The target is replication factor A protein 3 from Plasmodium, a small subunit of the complex that binds single-stranded DNA. The sequence used may represent a single domain.

Target sequence: MEQFIAPRVNKKYLNKFYNKNVRIVGKVLKKEGGELTLQTCDNEEIKCFLSESQGEDKLDQYVEVLGKVNEDDTLSDIVYVQNGGNSLNLNEINNLINLTFLEEFGEIF

Starting design, a 76-residue minibinder: QDRYLWEIFMKAVKYLTERGYTQKQIVRIVKKFFKYIKKEYGSGIMTEEDYIKVKPNLKPLLDKFADEVIEEEKNQ

Structure prediction before any mutation:
Amino acid sequence: MEQFIAPRVNKKYLNKFYNKNVRIVGKVLKKEGGELTLQTCDNEEIKCFLSESQGEDKLDQYVEVLGKVNEDDTLSDIVYVQNGGNSLNLNEINNLINLTFLEEFGEIF
Amino acid sequence: QDRYLWEIFMKAVKYLTERGYTQKQIVRIVKKFFKYIKKEYGSGIMTEEDYIKVKPNLKPLLDKFADEVIEEEKNQ
């Protein structure tokens, strides 16, 4: 059984996915028009460039963003921003993400 | 679509963590568990129907694979 849409990553693994799609779970720190700034699960910041229509959406405190990783460690070409509620444990999610990158799980994730 | 696989993974890791297994043990147990699931439910995306079948067996299967991992450690 495998995940097929895009891997969930934190900031630590972002550079393995330049020019590829990833999913980032994070806390919304700032939203100014089409620019969304997230606190990643590993306590870093990442900027996501939203479309005009996406920029109009109301967001929960926590979201998942699927988009393309740019070489400056930003995300663009955002496919979706999915609300994840107002109470997530980012540290727990970070531990799970790190586990999925272990060699032992390479055939699964 | 991939939600169900991730949810099972989260539940498995959480359960084993609460039982006090080490990270090394959890990795071995979960790998055994997913290898079993792949055999029983085939490759591909885990469906909602697969999830419904797996969820009630999650804890018994994890306990079984945990016992196997512990026994393997005694023989090393």

The site is a largely hydrophobic, helical surface near the target's C-terminus. From the binder's first helix, L5, W6, F9, M10 and V13 together cover target L96, I97, L99, T100, F105 and F109, with W6 also reaching R8. From its second helix, Q23, V27, V30 and F34 meet target L99, E104, F105 and I108. Binder D2 forms a salt bridge with target R23.

All structures and binding effects described here are computed estimates, not measurements. Each variant is compared with the baseline, the best design up to that point.

## Variant 1

Q23L+M46Q is a poorer predicted binder than the starting design. Binder Q23 originally rests against target L99, while M46 lies in a loop without a stable target contact. Leucine would seem a natural neighbor for L99, but the variant cannot be placed reliably, so its contacts offer no explanation.

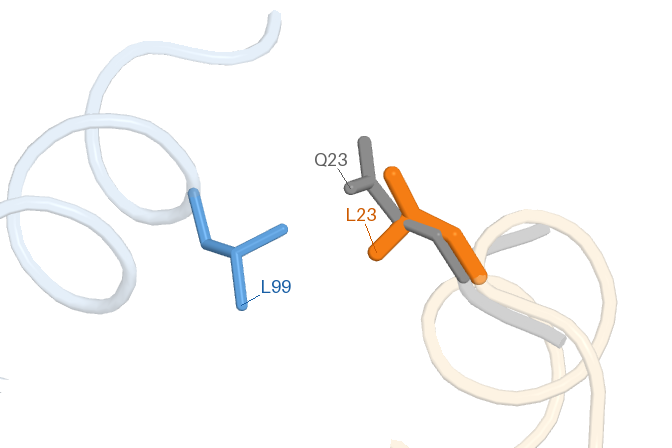
Q23L beside target L99, with the old side chain in gray, the new one in orange and target residues in blue. Only one of the repeated predictions is pictured each time, with dashes for its possible hydrogen bonds; a bond that most other predictions lack is treated as absent in the text.

## Variant 2

D2W+K38Y is predicted to be severely damaging. Tryptophan cannot reproduce the salt bridge from binder D2 to target R23, and K38 has no regular partner on the target. Losing the charge pair may matter, although the binding mode becomes uncertain and tyrosine could also contribute.

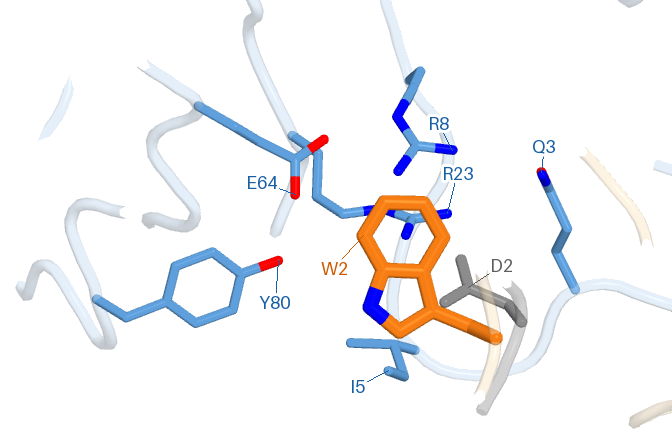
D2W near target R8 and R23, with the variant superimposed on the earlier pose.

## Variant 3

The calculation strongly disfavors L5I+V13E. In the baseline, binder L5 touches target F109, and V13 sits against target L96 and L99. No dependable complex emerges for the variant. Placing a carboxylate between leucines is plausibly more disruptive than exchanging leucine for its isomer.

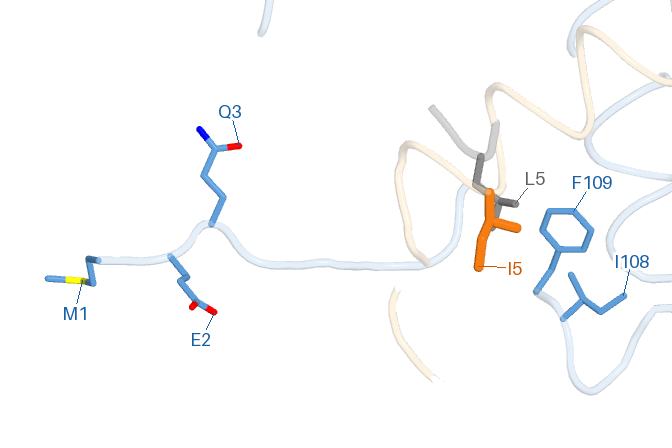
L5I with target Q3, I108 and F109.

## Variant 4

W6F+M10L underperforms in silico. Binder W6 spans target R8, L96, I97 and T100, and M10 adjoins L96. Both replacements remain hydrophobic, yet the pose is unresolved. A smaller ring may cover less surface, or branched leucine may fit less readily than flexible methionine.

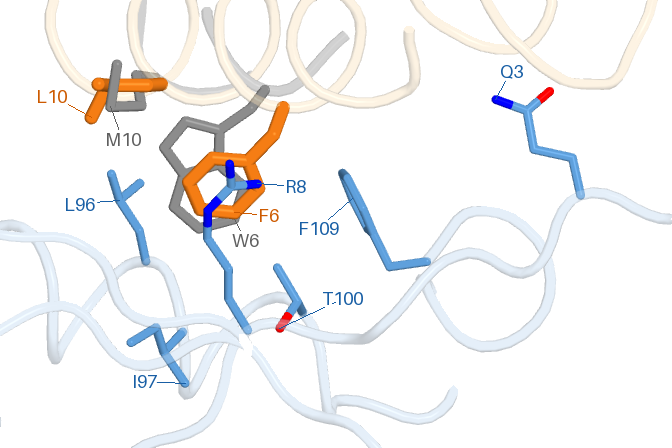
W6F and M10L with target R8, L96, I97 and T100.

## Variant 5

F9A+K38R is disfavored by the calculation. Binder F9 occupies the center of the site, among target L96, L99, T100, F105 and F109, whereas K38 lies outside the interface. The variant's placement is uncertain, but alanine would presumably leave that central space unfilled.

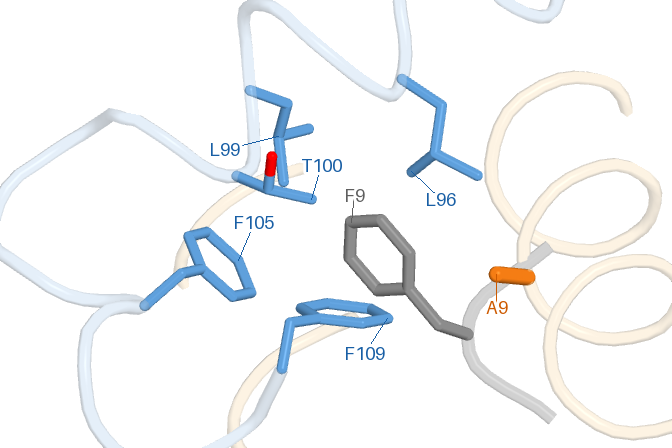
F9A among target L96, L99, T100, F105 and F109.

## Variant 6

F34W+K38Y is a much poorer predicted binder. It enlarges the binder ring that meets target I108 and again alters the noncontacting K38. Tryptophan may be too bulky, but there is no trustworthy pose to show this, and K38Y also appears in the strongly disfavored variant 2.

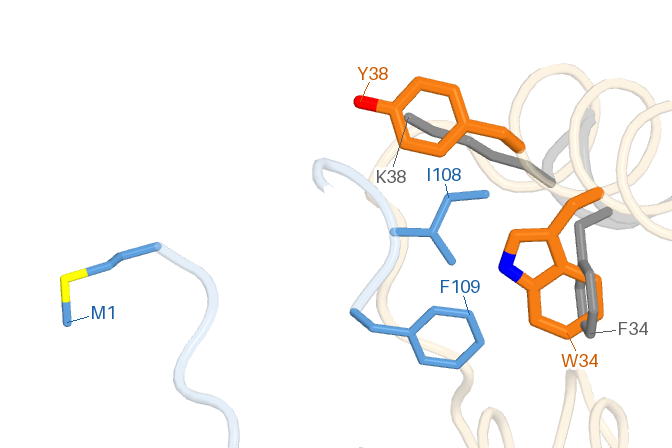
F34W and K38Y with target M1, I108 and F109.

## Variant 7

For D2H+V30Y, the predicted effect is damaging. Histidine removes the negative charge facing target R23, and tyrosine puts a large ring where binder V30 meets target F105. Lost attraction and crowding are both possible, since the new contacts cannot be assigned. The starting design remains the baseline.

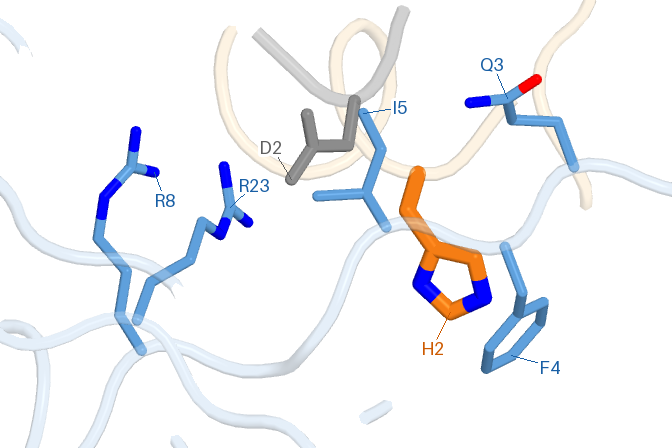
D2H near target R8 and R23.

## Variant 8

R3D+M10Q outperforms the starting design in silico by a wide margin. Binder R3 has no persistent target contact, but D3 forms salt bridges with target R8 and R23, while binder D2 gives up its link to R23. Binder Q10 keeps methionine's contact with target L96.

Replacing a positive charge with a negative one beside these arginines is an attractive explanation, though a contribution from glutamine cannot be separated out. Both mutations are carried into the new baseline.

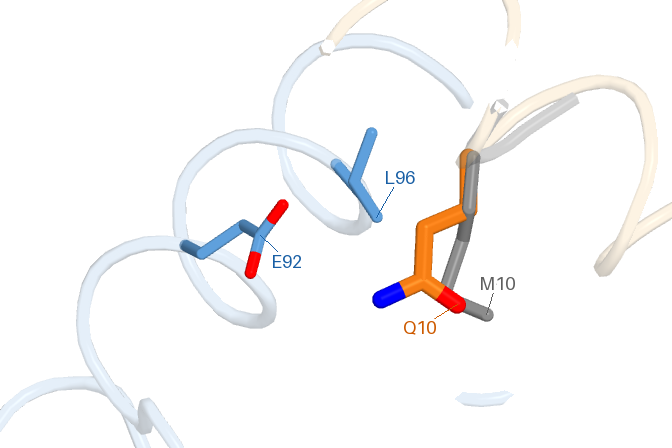
M10Q beside target E92 and L96.

## Variant 9

Against this baseline, Q1V+V27Y is heavily disfavored by the calculation. Binder Q1 only grazes target I5, R23 and Y80, whereas V27 nestles against target E104 and F105. The variant lacks a well-defined binding mode, perhaps because tyrosine overfills a space suited to valine.

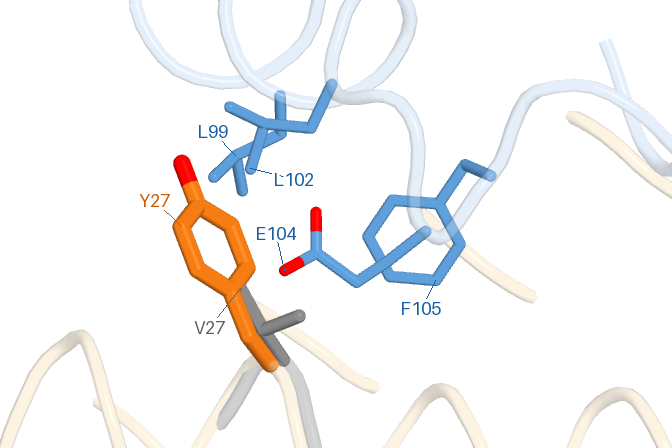
V27Y near target L99, L102, E104 and F105, with the variant superimposed on the earlier pose.

## Variant 10

Q23L+V27Y also underperforms badly in silico. It alters the binder residues facing target L99, E104 and F105, and no reliable arrangement results. The recurrence of V27Y strengthens the suspicion of crowding, although Q23L has itself appeared in a disfavored pair.

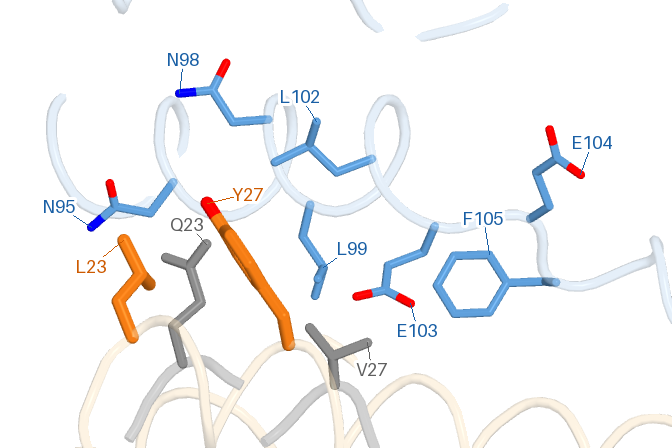
V27Y and Q23L with target L99, L102, E104 and F105.

## Variant 11

F9N+V27W is predicted to be highly damaging. A small polar amide replaces the binder's central phenylalanine, and a bulky indole replaces the valine beside target E104 and F105. The complex is poorly defined. One position may be underfilled and the other overfilled.

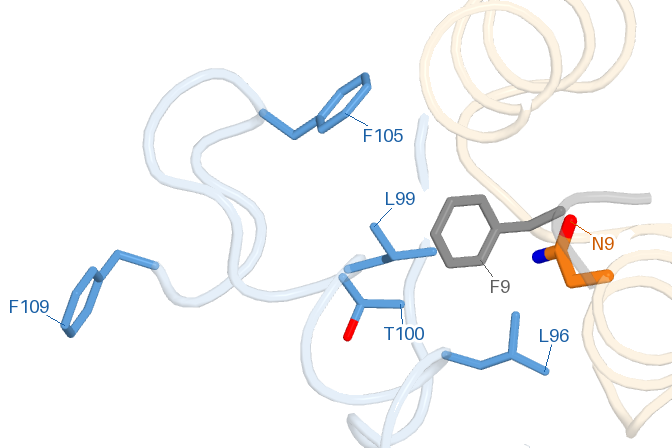
F9N among target L96, L99, T100, F105 and F109.

## Variant 12

V30L+F34Y yields a far poorer predicted binder. The pose shifts: binder L30 meets target L99 instead of F105, while Y34 stays on target I108. Binder W6 gains target F109, and K31 gains E104 and F105. However, binder F9 loses target T100, and V13 leaves both L96 and L99. These modest enlargements of the second helix may therefore unseat the first.

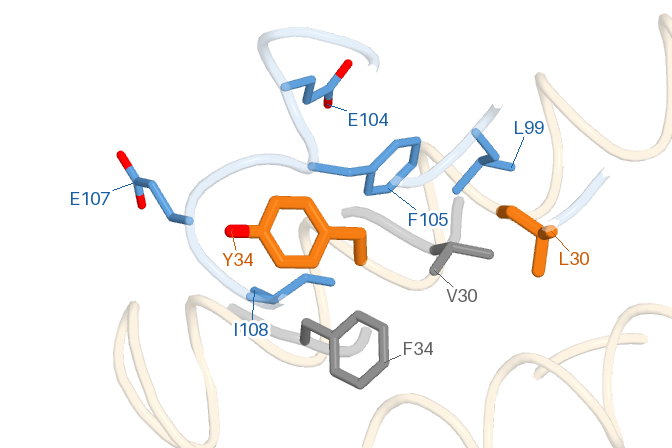
F34Y and V30L with target L99, F105 and I108.

## Variant 13

The calculation disfavors Q1Y+L5Q. Binder Y1 merely brushes target Q3, so this position stays peripheral. Binder L5, which in the baseline lies against target I108 and F109, becomes a glutamine that hydrogen-bonds to the I108 backbone. That bond may not repay the lost hydrophobic packing.

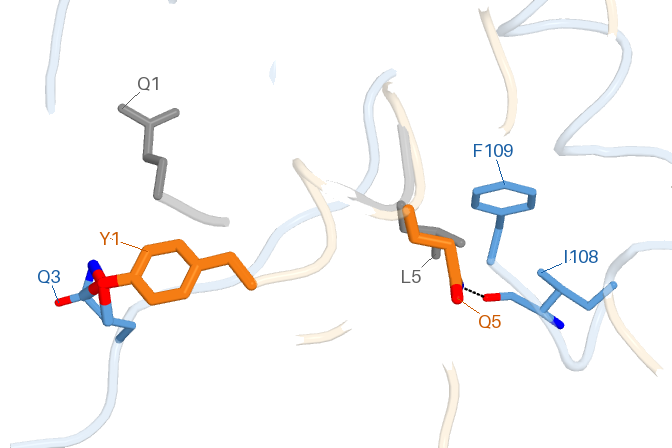
Q1Y and L5Q with target Q3, I108 and F109, the old binder overlaid on the new pose.

## Variant 14

F9D+I45R underperforms sharply in silico. Binder I45 is a loop residue with only a glancing contact to target Q3, while F9 fills the hydrophobic center. The new pose is indeterminate, but burying aspartate among the target's leucines and phenylalanines would probably carry a large desolvation cost.

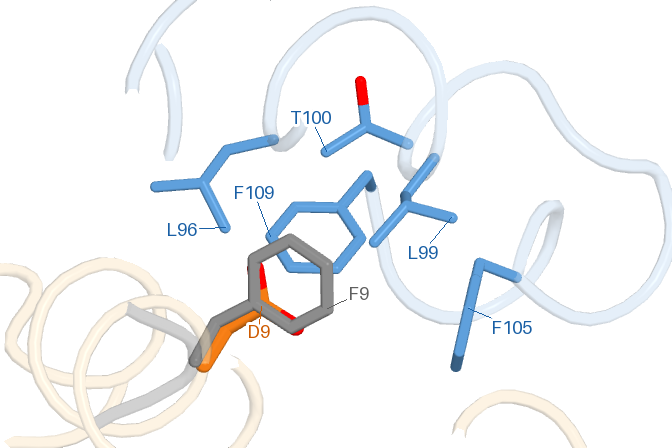
F9D among target L96, L99, F105 and F109, with the variant superimposed on the earlier pose.

## Variant 15

Q10N+F34W is predicted to be very damaging. Binder N10 still touches target L96, and W34 still touches target I108, so the contacts do not explain the decline. F34W has now appeared in two strongly disfavored pairs, but shortening the amide at position 10 could also matter.

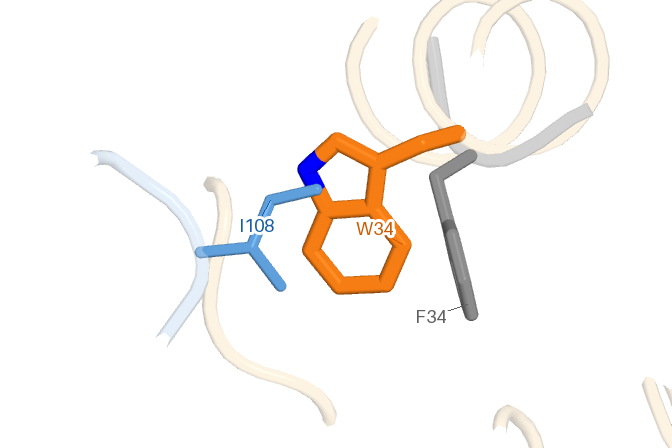
F34W beside target I108.

## Variant 16

Q1M+Q23M is a poorer predicted binder. Binder M1 loses glutamine's faint contacts, while M23 preserves the contact with target L99. Binder V27 additionally reaches target L102, and K31 reaches E104. These gains leave the result unexplained and show that added contacts need not improve a prediction.

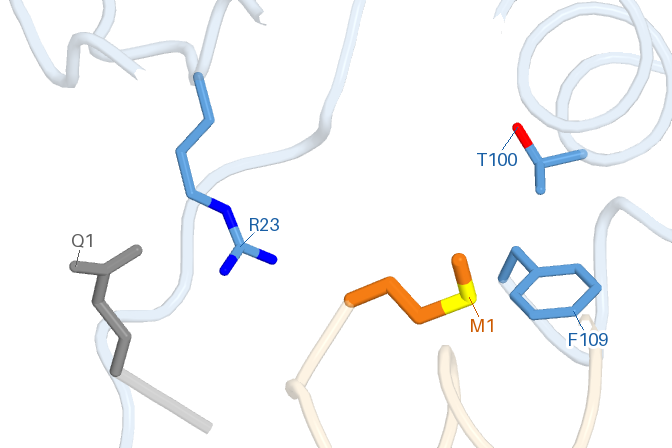
Q1M with target R23, T100 and F109, the old binder overlaid on the new pose.

## Variant 17

L5I+K14R is predicted to be advantageous. Binder I5 retains target F109 but no longer touches I108. Where binder K14 scarcely reaches target E92, R14 forms a salt bridge with it. Binder Q10 also gains a hydrogen bond to E92, and K31 settles against target E104.

Arginine's long reach and broad charged group may help organize this polar edge, although neither mutation is tested alone. Isoleucine is evidently acceptable here, which points toward V13E as the problem in variant 3. Both mutations join the baseline.

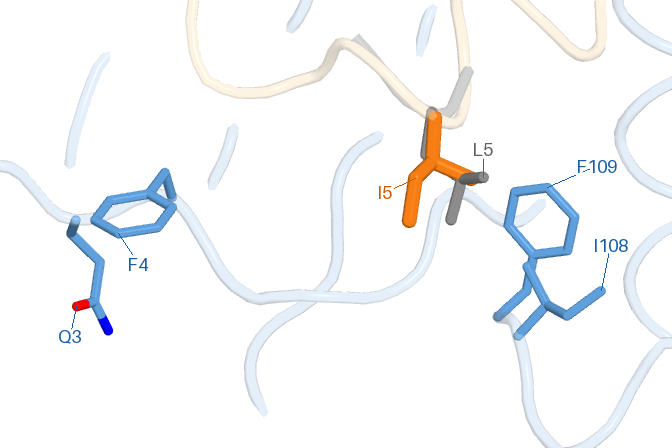
L5I with target Q3, F4, I108 and F109.

## Variant 18

F9L+Y51F is strongly disfavored by the calculation. Binder L9 keeps target L96 and F109 but loses L99, T100 and F105. Position 51, in the binder's third helix, stays outside the interface.

Nearby contacts rearrange: binder V13 loses target L99, V27 trades E104 for L99, K31 gains F105, and R14 adds packing against E92. Hydrophobicity alone appears insufficient at position 9, though an internal effect of Y51F remains possible.

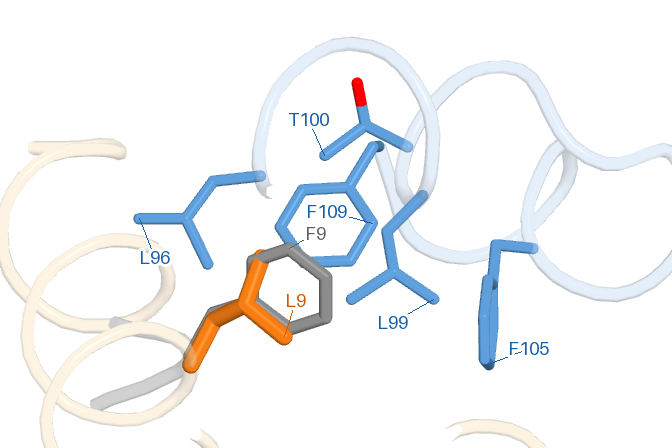
F9L among target L96, L99, T100, F105 and F109.

## Variant 19

I5L+R14G underperforms the baseline in silico. Binder L5 recovers target I108 alongside F109, but G14 cannot form the salt bridge to target E92, and the hydrogen bond from binder Q10 disappears too. This fits a useful role for the E92 interactions, although glycine may also destabilize the helix and the leucine's effect is not isolated.

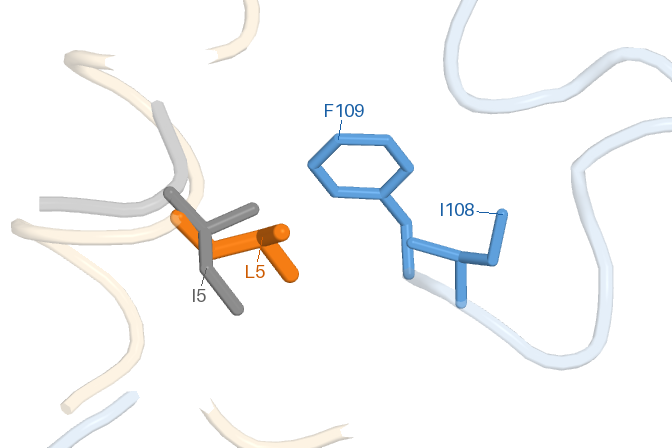
I5L beside target I108 and F109.

## The final design and the target's preferences

The best design is variant 17, which carries R3D+L5I+M10Q+K14R. It is a far better predicted binder than the starting design, and its interface is modelled with confidence.

Final sequence: QDDYIWEIFQKAVRYLTERGYTQKQIVRIVKKFFKYIKKEYGSGIMTEEDYIKVKPNLKPLLDKFADEVIEEEKNQ

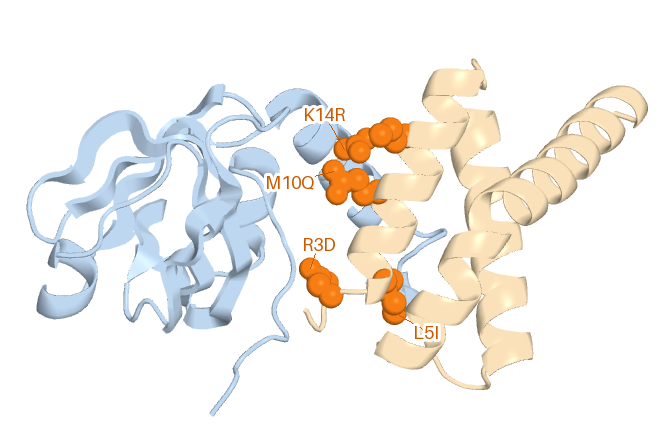
The final complex, with the target in pale blue, the binder in pale orange and side chains that differ from the start as orange spheres.

The predictions favor a closely fitted hydrophobic center flanked by complementary charges. On the binder, F9 supplies an aromatic ring among target L96, L99, T100, F105 and F109, and W6 covers target R8, L96 and I97. Aliphatic residues at binder positions 5 and 13 meet target F109 and L96/L99, respectively. The second helix appears to need compact valines at 27 and 30, both against target F105, and phenylalanine at 34 against target I108.

At the edges, the calculation favors an acidic residue at binder position 3, facing target R8 and R23, and glutamine at 10 with arginine at 14, facing target E92.

Because mutations come in pairs, individual preferences remain inferences. The predictions nonetheless argue against smaller or polar residues at position 9, a charge at 13, glycine at 14, and added bulk at 27, 30 or 34.